The starting design is an antibody Fv directed at primosomal replication protein N from a Burkholderiaceae bacterium.

Target sequence: MNQLRIRGKPVAKSALRYTPAGIAVLEASFAHEATVTEAAAERTLTFEFAAIALGAVAQALDREPLGKPMTLEGFIAPRTRRSTRLVMHITEFKITD

Starting design: VH: QVQLQQPGAELVKPGASVKLSCKASGYTFTSLYMHWVKQRPGRGLEWIGRIASVIGTTAYNEKFKSKATLTVDKPSSTAYMALSSLTSADSAVYYCARLWWFFLESYLYWGQGTTLTVSS VL: QAVVTQESALTTSPGETVTLTCRSSTGAITEDNDANWVQEKPDHLFTGLIGGTSNRIPGVPARFSGSLIGDKAALTITGGQTEDEAIYFCALDFDKHLVFGGGTKLTVL

Predicted starting complex, target first:
């Protein structure tokens, strides 16, 4: 299983681009801030992460203005086959208040 | 295409502050990062920092954290760099450079630079 | 802090192939460093050539190519021309911070 759910707000995004097969691609960076409990202690997390969306999700995300908080769902994968950096592949998102 | 317009020159006195501008023309100012770079003769290129255009999140080279402040004005599609407490060491050409993404690849598009002269 | 090192100067001739390199003090350069190559011509004229290690920026002549060779990033000019005489900088991404090399002066005789 490879499923990730995270809240973030988009701080940067590419224009829509298309694969040779005609699939829409959008690349984005999200800011995340949260307080989590780990081993009975609270920790504050603040970081940015890279994300990509394909197809209809890319088109939908392209229409959203930057800065709006979202709940993102998807999976993680290496940036490239040789990369040690992970990228979130967004399969679904919802605007959060 | 993307165009980055910077004033050609600025002349300021030591101890003053200056606010350098970089106006983006083209469709996507609000979706990209803007980088700022300093060039002095014999010193190569130094990265100052970057700013995301919408929420104003910044990252700085530690060397410039107390010298430079990056801001954006979304309505005018203009990025700004304020430099404080100017000295002759701040005399340089300052570039804005826009980061593009394409399928997780990045490209830099450069402005023509502003020559800042700090003279007594 | 990472130090990025380039050859200070290289000489080539029209029609020859020349390779410029870029090395990091922190270890091998990988695709995650998003190596960028930029050309400076007289009067501070900066033109981007390569981004993301190997991707030519649109409009850049095909004689420019980027790659990873061993632990280094490389810019190769295949069949160099007299107008390619310039200073070439590499820029590496270290966790969203850029570090520039010192630049390589390419002379074409």
């Amino acid at each position: 299983m490879n499923q990730l759910r995270i809240r973030g707000k988009p701080v940067a995004k590419s224009a829509l681009r298309y694969t040779p097969a005609g699939i829409a691609v959008l690349e984005a960076s999200f800011a995340h801030e949260a307080t989590v409990t780990e081993a009975a202690a609270e920790r504050t997390l603040t970081f940015e992460f890279a994300a990509i969306a394909l197809g209809a999700v890319a088109q939908a995300l392209d229409r959203e203005p930057l800065g709006k908080p979202m709940t993102l769902e998807g999976f993680i994968a290496p940036r490239t086959r040789r990369s040690t950096r992970l990228v979130m592949h967004i399969t679904e998102f919802k605007i959060t208040d | 295409q993307v165009q980055l317009q910077q004033p050609g020159a600025e002349l300021v006195k030591p101890g003053a502050s200056v606010k350098l501008s970089c106006k983006a023309s083209g469709y996507t100012f609000t979706s990209l990062y803007m980088h700022w770079v300093k060039q002095r003769p014999g010193r190569g290129l130094e990265w100052i920092g970057r700013i995301a255009s919408v929420i104003g999140t910044t990252a700085y080279n530690e060397k410039f954290k107390s010298k430079a402040t990056l801001t954006v004005d979304k309505p005018s599609s203009t990025a700004y760099m304020a430099l404080s407490s100017l000295t002759s060491a701040d005399s340089a050409v300052y570039y804005c450079a826009r980061l593009w993404w394409f399928f997780l690849e990045s490209y830099l598009y450069w402005g023509q630079g502003t020559t800042l002269t700090v003279s007594s | 802090q990472a130090v990025v090192t380039q050859e200070s100067a290289l000489t080539t001739s029209p029609g020859e192939t020349v390779t410029l390199t870029c090395r990091s003090s922190t270890g091998a350069i990988t695709e995650d460093n998003d190596a960028n190559w930029v050309q400076e011509k007289p009067d501070h004229l900066f033109t981007g050539l390569i981004g993301g290690t190997s991707n030519r920026i649109p409009g850049v002549p095909a004689r420019f190519s980027g790659s990873l060779i061993g632990d280094k990033a490389a810019l190769t000019i295949t069949g160099g021309q007299t107008e390619d005489e310039a200073i070439y900088f590499c820029a590496l991404d270290f966790d969203k911070h850029l570090v520039f090399g010192g630049g390589t002066k390419l002379t074409v005789l």

Residues are numbered sequentially along each chain, not by an antibody scheme. The heavy chain lies across the target's strands, contacting Val11, Lys13, Glu27 and Glu48. The light chain sets aspartates against a basic patch formed by target Arg79 and Arg85. All structures and outcomes here are computed, not measured.

## Step 1: Four amides

Heavy-chain L32N+R50Q is combined with light-chain D32N+D93N. Heavy-chain Leu32 grazes target Lys13, and Arg50 pairs with target Glu48. Light-chain Asp32 and Asp93 form salt bridges with target Arg79 and Arg85, respectively.

The set is predicted to weaken binding, so the starting design remains the running best. No reliable pose emerges, but neutralizing three charged partners is a plausible cause.

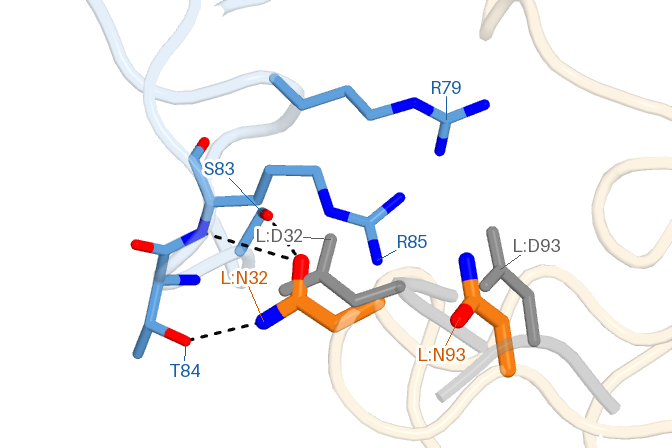
Light-chain D32N+D93N near target Arg79 and Arg85, with old side chains gray, new ones orange and target residues blue. In every panel, a dashed line is a polar contact in that particular model; the text goes by what most predictions agree on, which may be fewer bonds.

## Step 2: Two heavy-chain loops

The swaps are heavy-chain T28N+S31V+E105P. Thr28 has no steady contact, Ser31 hydrogen-bonds to the backbone of target Lys13, and Glu105 brushes target Glu27.

Predicted binding weakens, and the swaps are dropped. The pose is uncertain, though valine lacks serine's hydroxyl and proline may constrain its loop.

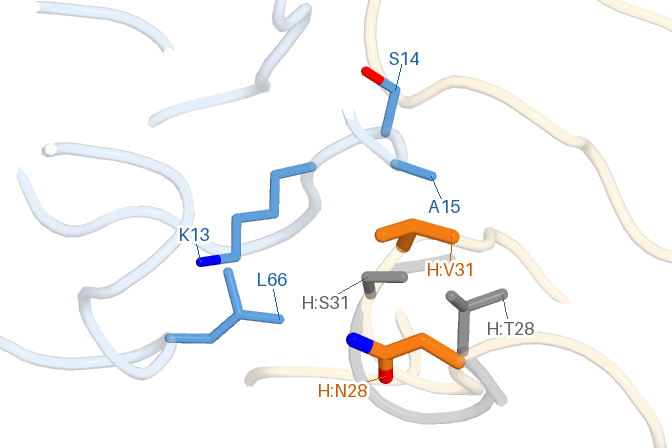
Heavy-chain T28N+S31V, overlaid on the earlier pose, near target Lys13 and Leu66.

## Step 3: Exchanging large side chains

In heavy-chain L32H+W101R+F102W, the outgoing residues touch little: Leu32 skims target Lys13, Phe102 skims target Glu27, and Trp101 has no steady partner.

This trio is predicted to strengthen binding and becomes the running best. Trp102 packs against target Glu27, Ala28 and Ala50, while His32 and Arg101 add no contacts. The broader indole ring probably covers the strand better, although neighbouring contacts also shift and no swap is tested alone.

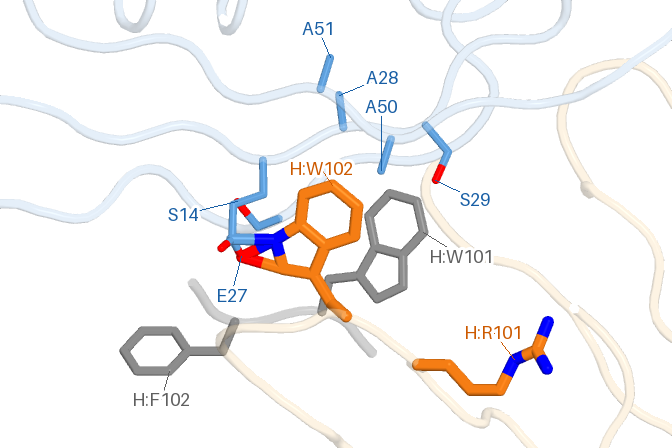
Heavy-chain W101R+F102W near target Glu27, Ala28 and Ala50, with the old binder overlaid on the new pose.

## Step 4: An isoleucine and two aspartates

Heavy-chain I55G joins light-chain D32N+D34V. Ile55 rests on target Val11. Both aspartates engage target Arg79 and Arg85, and Asp32 also hydrogen-bonds to target Ser83 and Thr84.

Binding is predicted to weaken greatly, and the running best stands. With no dependable pose, lost hydrophobic cover and lost charge pairing both remain possible explanations.

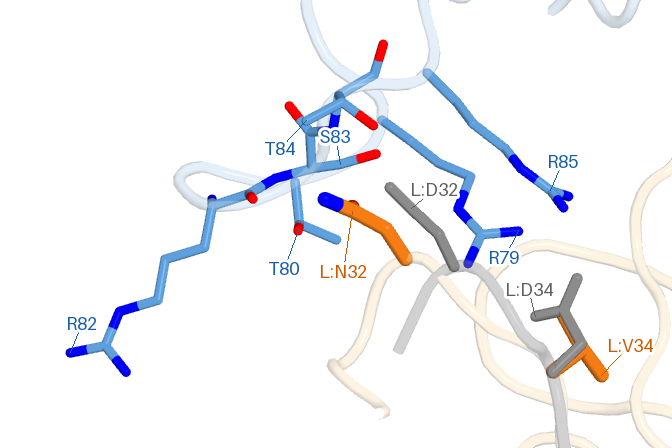
Light-chain D32N+D34V, overlaid on the earlier pose, near target Arg79 and Arg85.

## Step 5: Phenylalanine again

Heavy-chain S31V+W102F comes with light-chain D93S. Ser31 bonds backbone to backbone with target Lys13, Trp102 covers target Glu27 and Ala28, and Asp93 pairs with target Arg85.

The variant is set aside with much weaker predicted binding. It cannot be placed confidently, but the smaller ring and missing carboxylate may both matter.

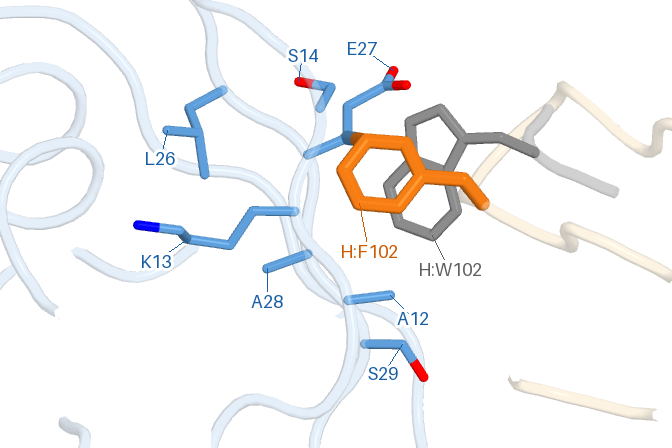
Heavy-chain W102F beside target Ser14, Glu27 and Ala28.

## Step 6: Around target Arg79

This step combines heavy-chain F103I with light-chain D32S+D34K. Phe103 lies against target Glu27, Ile52, Arg79 and Val87, and both aspartates pair with that arginine.

Together they are predicted to weaken binding sharply and are not kept. The pose is unresolved, but a lysine facing the target's arginines would likely be repelled.

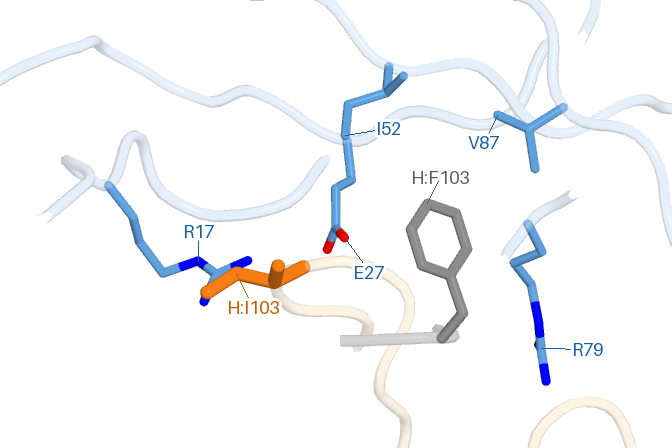
Heavy-chain F103I, overlaid on the earlier pose, near target Glu27, Ile52 and Arg79.

## Step 7: Redistributing rings

Heavy-chain Y33W+W102G accompanies light-chain D95Y. Tyr33 sits on target Ala12 and Ser29 and hydrogen-bonds to target Glu48. Trp102 covers target Glu27 and Ala28, while Asp95 grazes target Arg85.

Predicted binding falls steeply, leaving the running best in place. No trustworthy pose is available; glycine would remove the ring's packing, and tryptophan lacks tyrosine's hydroxyl.

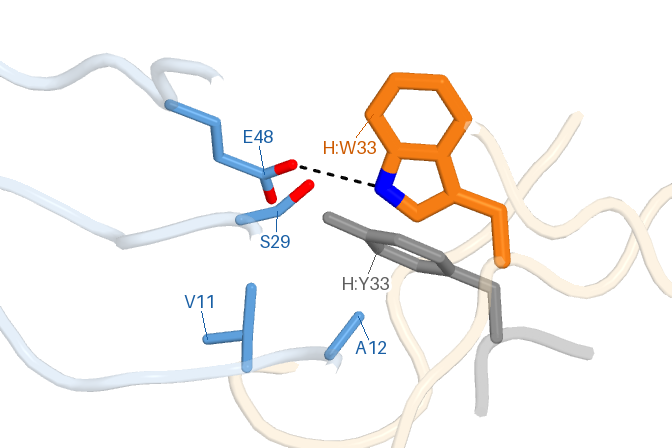
Heavy-chain Y33W beside target Ala12, Ser29 and Glu48.

## Step 8: Three hydrophobic positions

Next comes heavy-chain V54E+F103G+L104I. Val54 touches target Val11 and Leu66, while Phe103 and Leu104 both meet target Glu27.

These swaps are predicted to weaken binding and are discarded. Ile104 preserves its contact, but Glu54 keeps only target Leu66 and Gly103 hardly reaches the target. A charge on a hydrophobic patch, or a floppier loop, could be responsible.

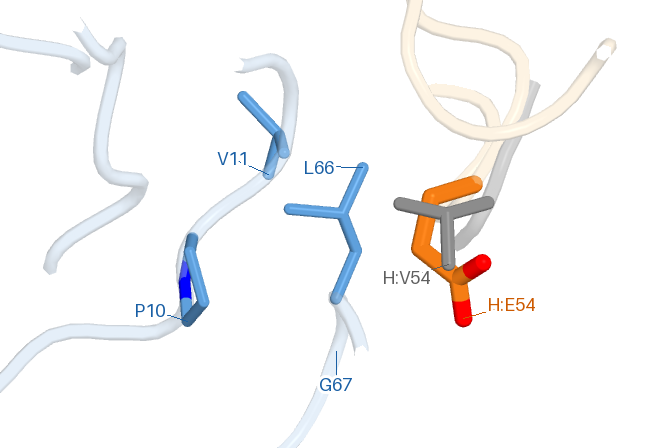
Heavy-chain V54E beside target Val11 and Leu66.

## Step 9: Position 103 alone

Heavy-chain F103I now appears by itself, replacing the ring that contacts target Glu27, Ile52, Arg79 and Val87.

The swap is predicted to strengthen binding and is carried forward. Ile103 only brushes target Glu27 and Arg79, so the contacts do not explain the gain. The result does suggest that the light-chain swaps caused the loss in step 6.

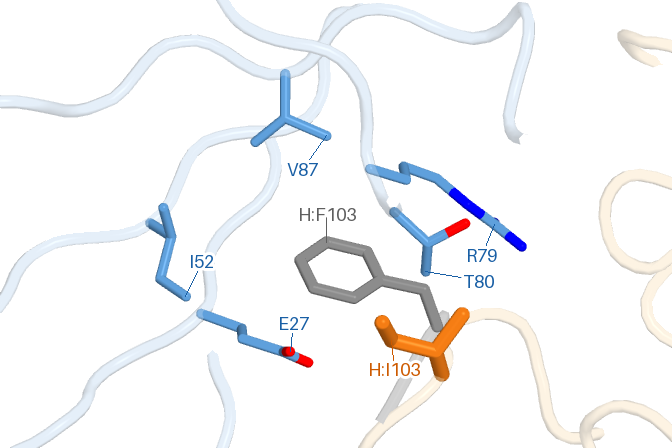
Heavy-chain F103I among target Glu27, Ile52, Arg79 and Val87.

## Step 10: Both CDR3 loops

Heavy-chain W100D+E105Q is paired with light-chain F94Y. Trp100 and Phe94 have no steady contacts in the running best, and Glu105 lightly touches target Ser14 and Glu27.

A large predicted gain in binding makes this the running best. Gln105 packs against target Ser14 and Arg17 and hydrogen-bonds to the backbone of target Ala15. Tyr94 grazes target Arg85, and Asp100 finds no partner. Glutamine can donate a hydrogen bond and removes a negative charge near target Glu27, which may help, though its share is not isolated.

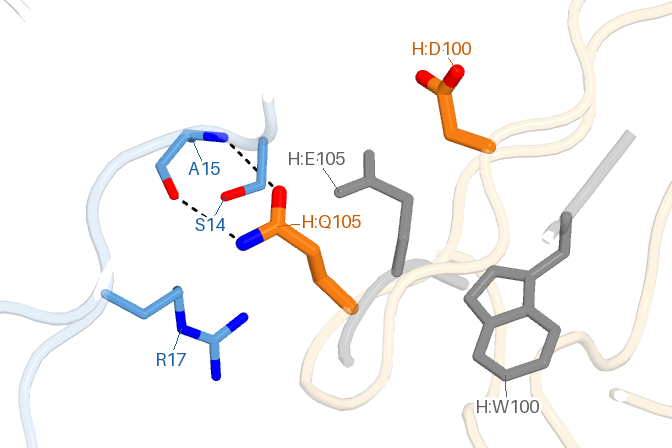
Heavy-chain W100D+E105Q with target Ser14, Ala15 and Arg17.

## Step 11: Position 95 alone

Light-chain D95G removes a side chain that just reaches target Arg85.

Predicted binding is essentially unchanged, so the swap is not adopted. Gly95 still grazes target Arg85, and light-chain Asp93 regains a backbone hydrogen bond to it that step 10 removed. The acid at position 95 seems dispensable.

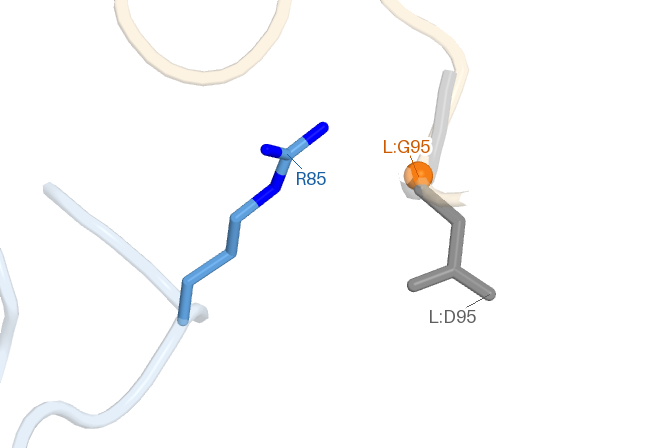
Light-chain D95G beside target Arg85.

## Step 12: Swaps across three loops

Heavy-chain S53P+L104Q+L108S is tried with light-chain D95G. Leu104 touches target Val25 and makes a backbone hydrogen bond to target Glu27. Ser53 and Leu108 lack steady contacts, and Asp95 skims target Arg85.

Binding is predicted to strengthen, and all four swaps enter the running best. Gln104 lies against target Arg17, and heavy-chain Ile55 gains target Lys9, while Pro53 and Ser108 make no steady contact. Since D95G alone was neutral, the heavy-chain swaps probably matter more, perhaps through loop shape or a polar neighbour for the arginine.

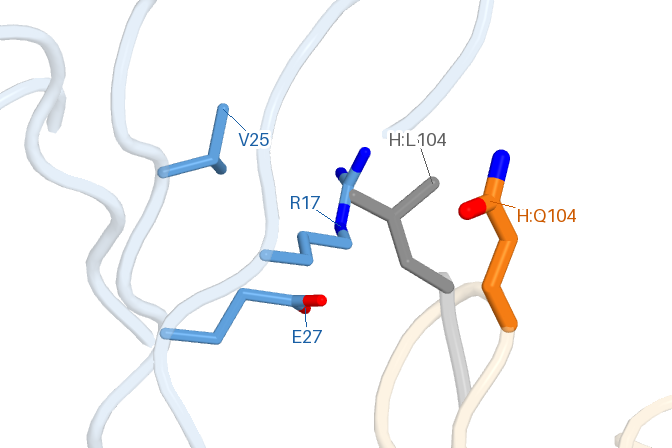
Heavy-chain L104Q near target Arg17, Val25 and Glu27.

## Step 13: Moving tyrosines

Heavy-chain Y33R joins light-chain D32Y+Y94Q. Tyr33 contacts target Ala12, Ser29 and Glu48, Asp32 hydrogen-bonds along target Ser83 to Arg85, and Tyr94 brushes that arginine.

The combination is predicted to weaken binding severely and is rejected. Arg33 gains a salt bridge to target Glu48 but loses the ring's packing, Tyr32 loses the bonds to target Ser83 and Thr84, and Gln94 loses contact. New charge pairing apparently cannot repay those losses.

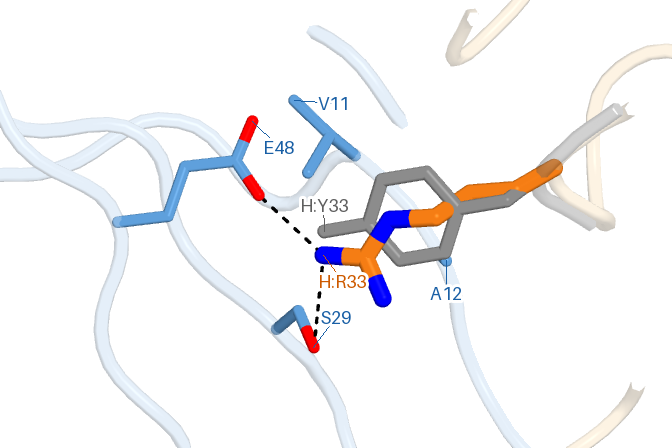
Heavy-chain Y33R beside target Ala12, Ser29 and Glu48.

## Step 14: Small changes in size

Heavy-chain S31T+I103V comes with light-chain D32E+D34S. Ser31 and Ile103 make backbone hydrogen bonds to target Lys13 and Glu27, respectively. Asp32 holds target Ser83 and Thr84, and Asp34 pairs with target Arg79.

Modelled binding is far weaker, and the running best is retained. Both heavy-chain backbone bonds survive. Glu32 pairs with target Arg85 but releases Thr84, Ser34 loses the salt bridge, and heavy-chain Arg101 sits near the like-charged target Arg85. The length and placement of the acids seem to matter here.

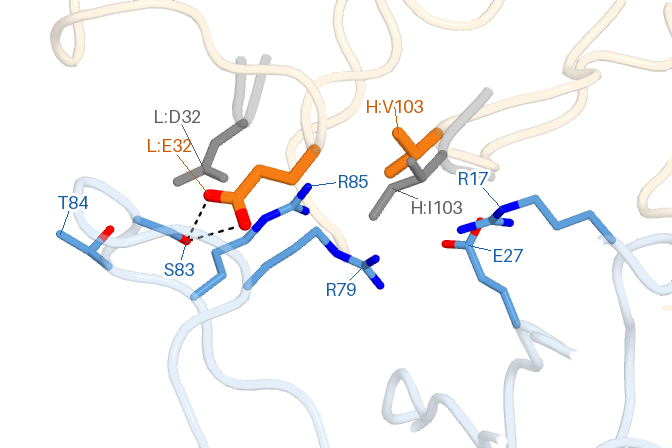
Light-chain D32E and heavy-chain I103V with target Glu27, Arg79, Thr84 and Arg85.

## Step 15: Both CDR1 loops

The swaps are heavy-chain S31A+H32I and light-chain D32Y. Ser31 bonds to the backbone of target Lys13, His32 skims target Ala12 and Lys13, and Asp32 bonds along target Ser83 to Arg85.

They are predicted to weaken binding greatly, and none is kept. Ala31 preserves the backbone bond and Ile32 stays marginal, but Tyr32 merely rests on target Arg85. As in step 13, losing the aspartate's hydrogen bonds is a likely contributor.

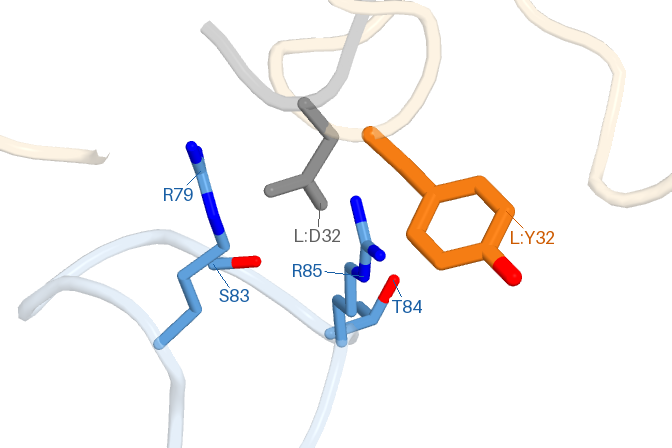
Light-chain D32Y beside target Ser83, Thr84 and Arg85.

## Step 16: Along the target strand

Heavy-chain H32E+I55H accompanies light-chain Y94Q. Ile55 lies on target Lys9 and Val11, while His32 grazes target Ala12 and Lys13, and Tyr94 grazes target Arg85.

Predicted binding drops heavily, so the running best holds. No clear pose results, but polar histidine may suit target Val11 less well than isoleucine does.

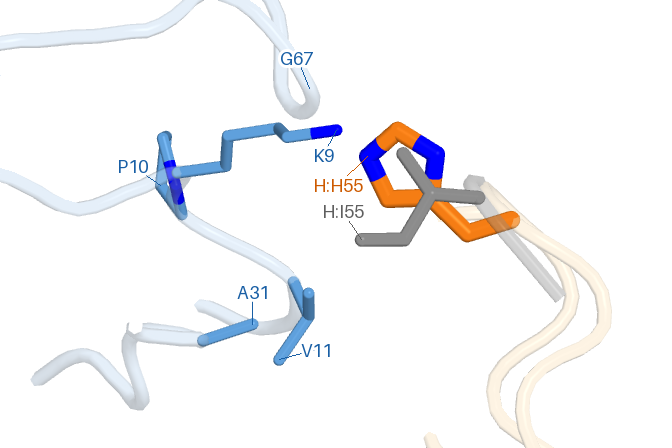
Heavy-chain I55H near target Lys9 and Val11.

## Step 17: Two swaps on each chain

Heavy-chain S31T+A52L is combined with light-chain D32S+Y94W. Ser31 bonds to target Lys13, Ala52 sits against target Val11, Asp32 holds target Ser83 and Thr84, and Tyr94 brushes target Arg85.

This set is predicted to weaken binding markedly and is left behind. Without a reliable pose, crowding by leucine and loss of the aspartate's bonds are only conjectures.

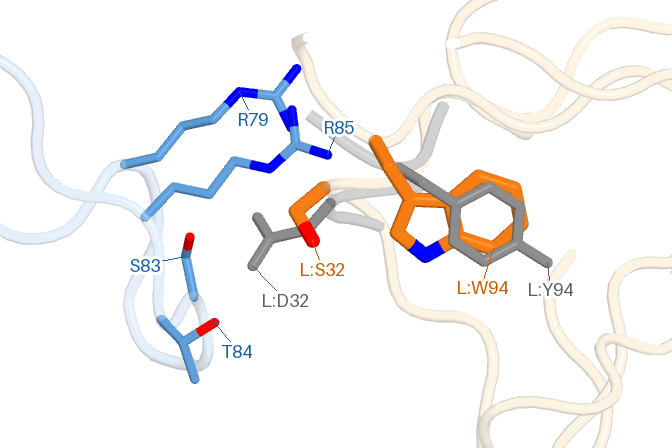
Light-chain D32S+Y94W, overlaid on the earlier pose, near target Ser83, Thr84 and Arg85.

## What the predictions favor

The overall best is the design from step 12, with far stronger predicted binding than the start and a confidently modelled interface. It carries heavy-chain L32H+S53P+W100D+W101R+F102W+F103I+L104Q+E105Q+L108S and light-chain F94Y+D95G.

Its sequence: VH: QVQLQQPGAELVKPGASVKLSCKASGYTFTSHYMHWVKQRPGRGLEWIGRIAPVIGTTAYNEKFKSKATLTVDKPSSTAYMALSSLTSADSAVYYCARLDRWIQQSYSYWGQGTTLTVSS VL: QAVVTQESALTTSPGETVTLTCRSSTGAITEDNDANWVQEKPDHLFTGLIGGTSNRIPGVPARFSGSLIGDKAALTITGGQTEDEAIYFCALDYGKHLVFGGGTKLTVL

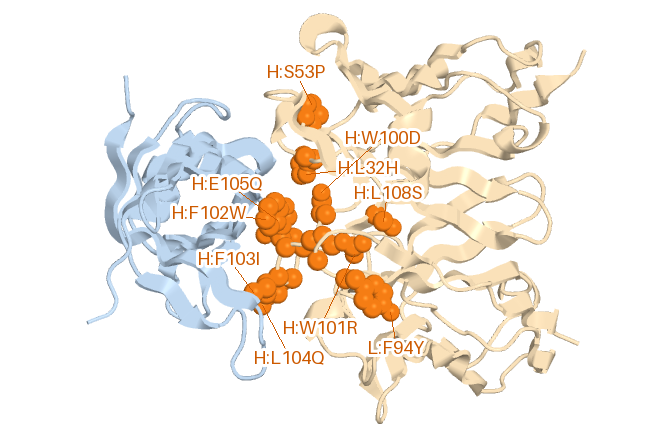
The final complex, with the target pale blue, the binder pale orange and side chains that differ from the start as orange spheres.

Most swaps come in groups, so preferences at single positions are largely inferred. On the light chain, the predictions favor short acids: Asp32 for hydrogen bonds to target Ser83 and Thr84, and Asp34 and Asp93 for salt bridges to target Arg79 and Arg85.

On the heavy chain, they favor Tyr33 and Arg50 facing target Glu48, Ser31 against the target Lys13 backbone, and nonpolar Ala52, Val54 and Ile55 around target Val11. Heavy-chain CDR3 fares best with a broad ring at 102, isoleucine at 103, and neutral, polar glutamines at 104 and 105 near target Arg17 and Ala15.

The predictions argue against replacing those three light-chain aspartates, putting polar groups over target Val11, or cutting packing side chains down to glycine.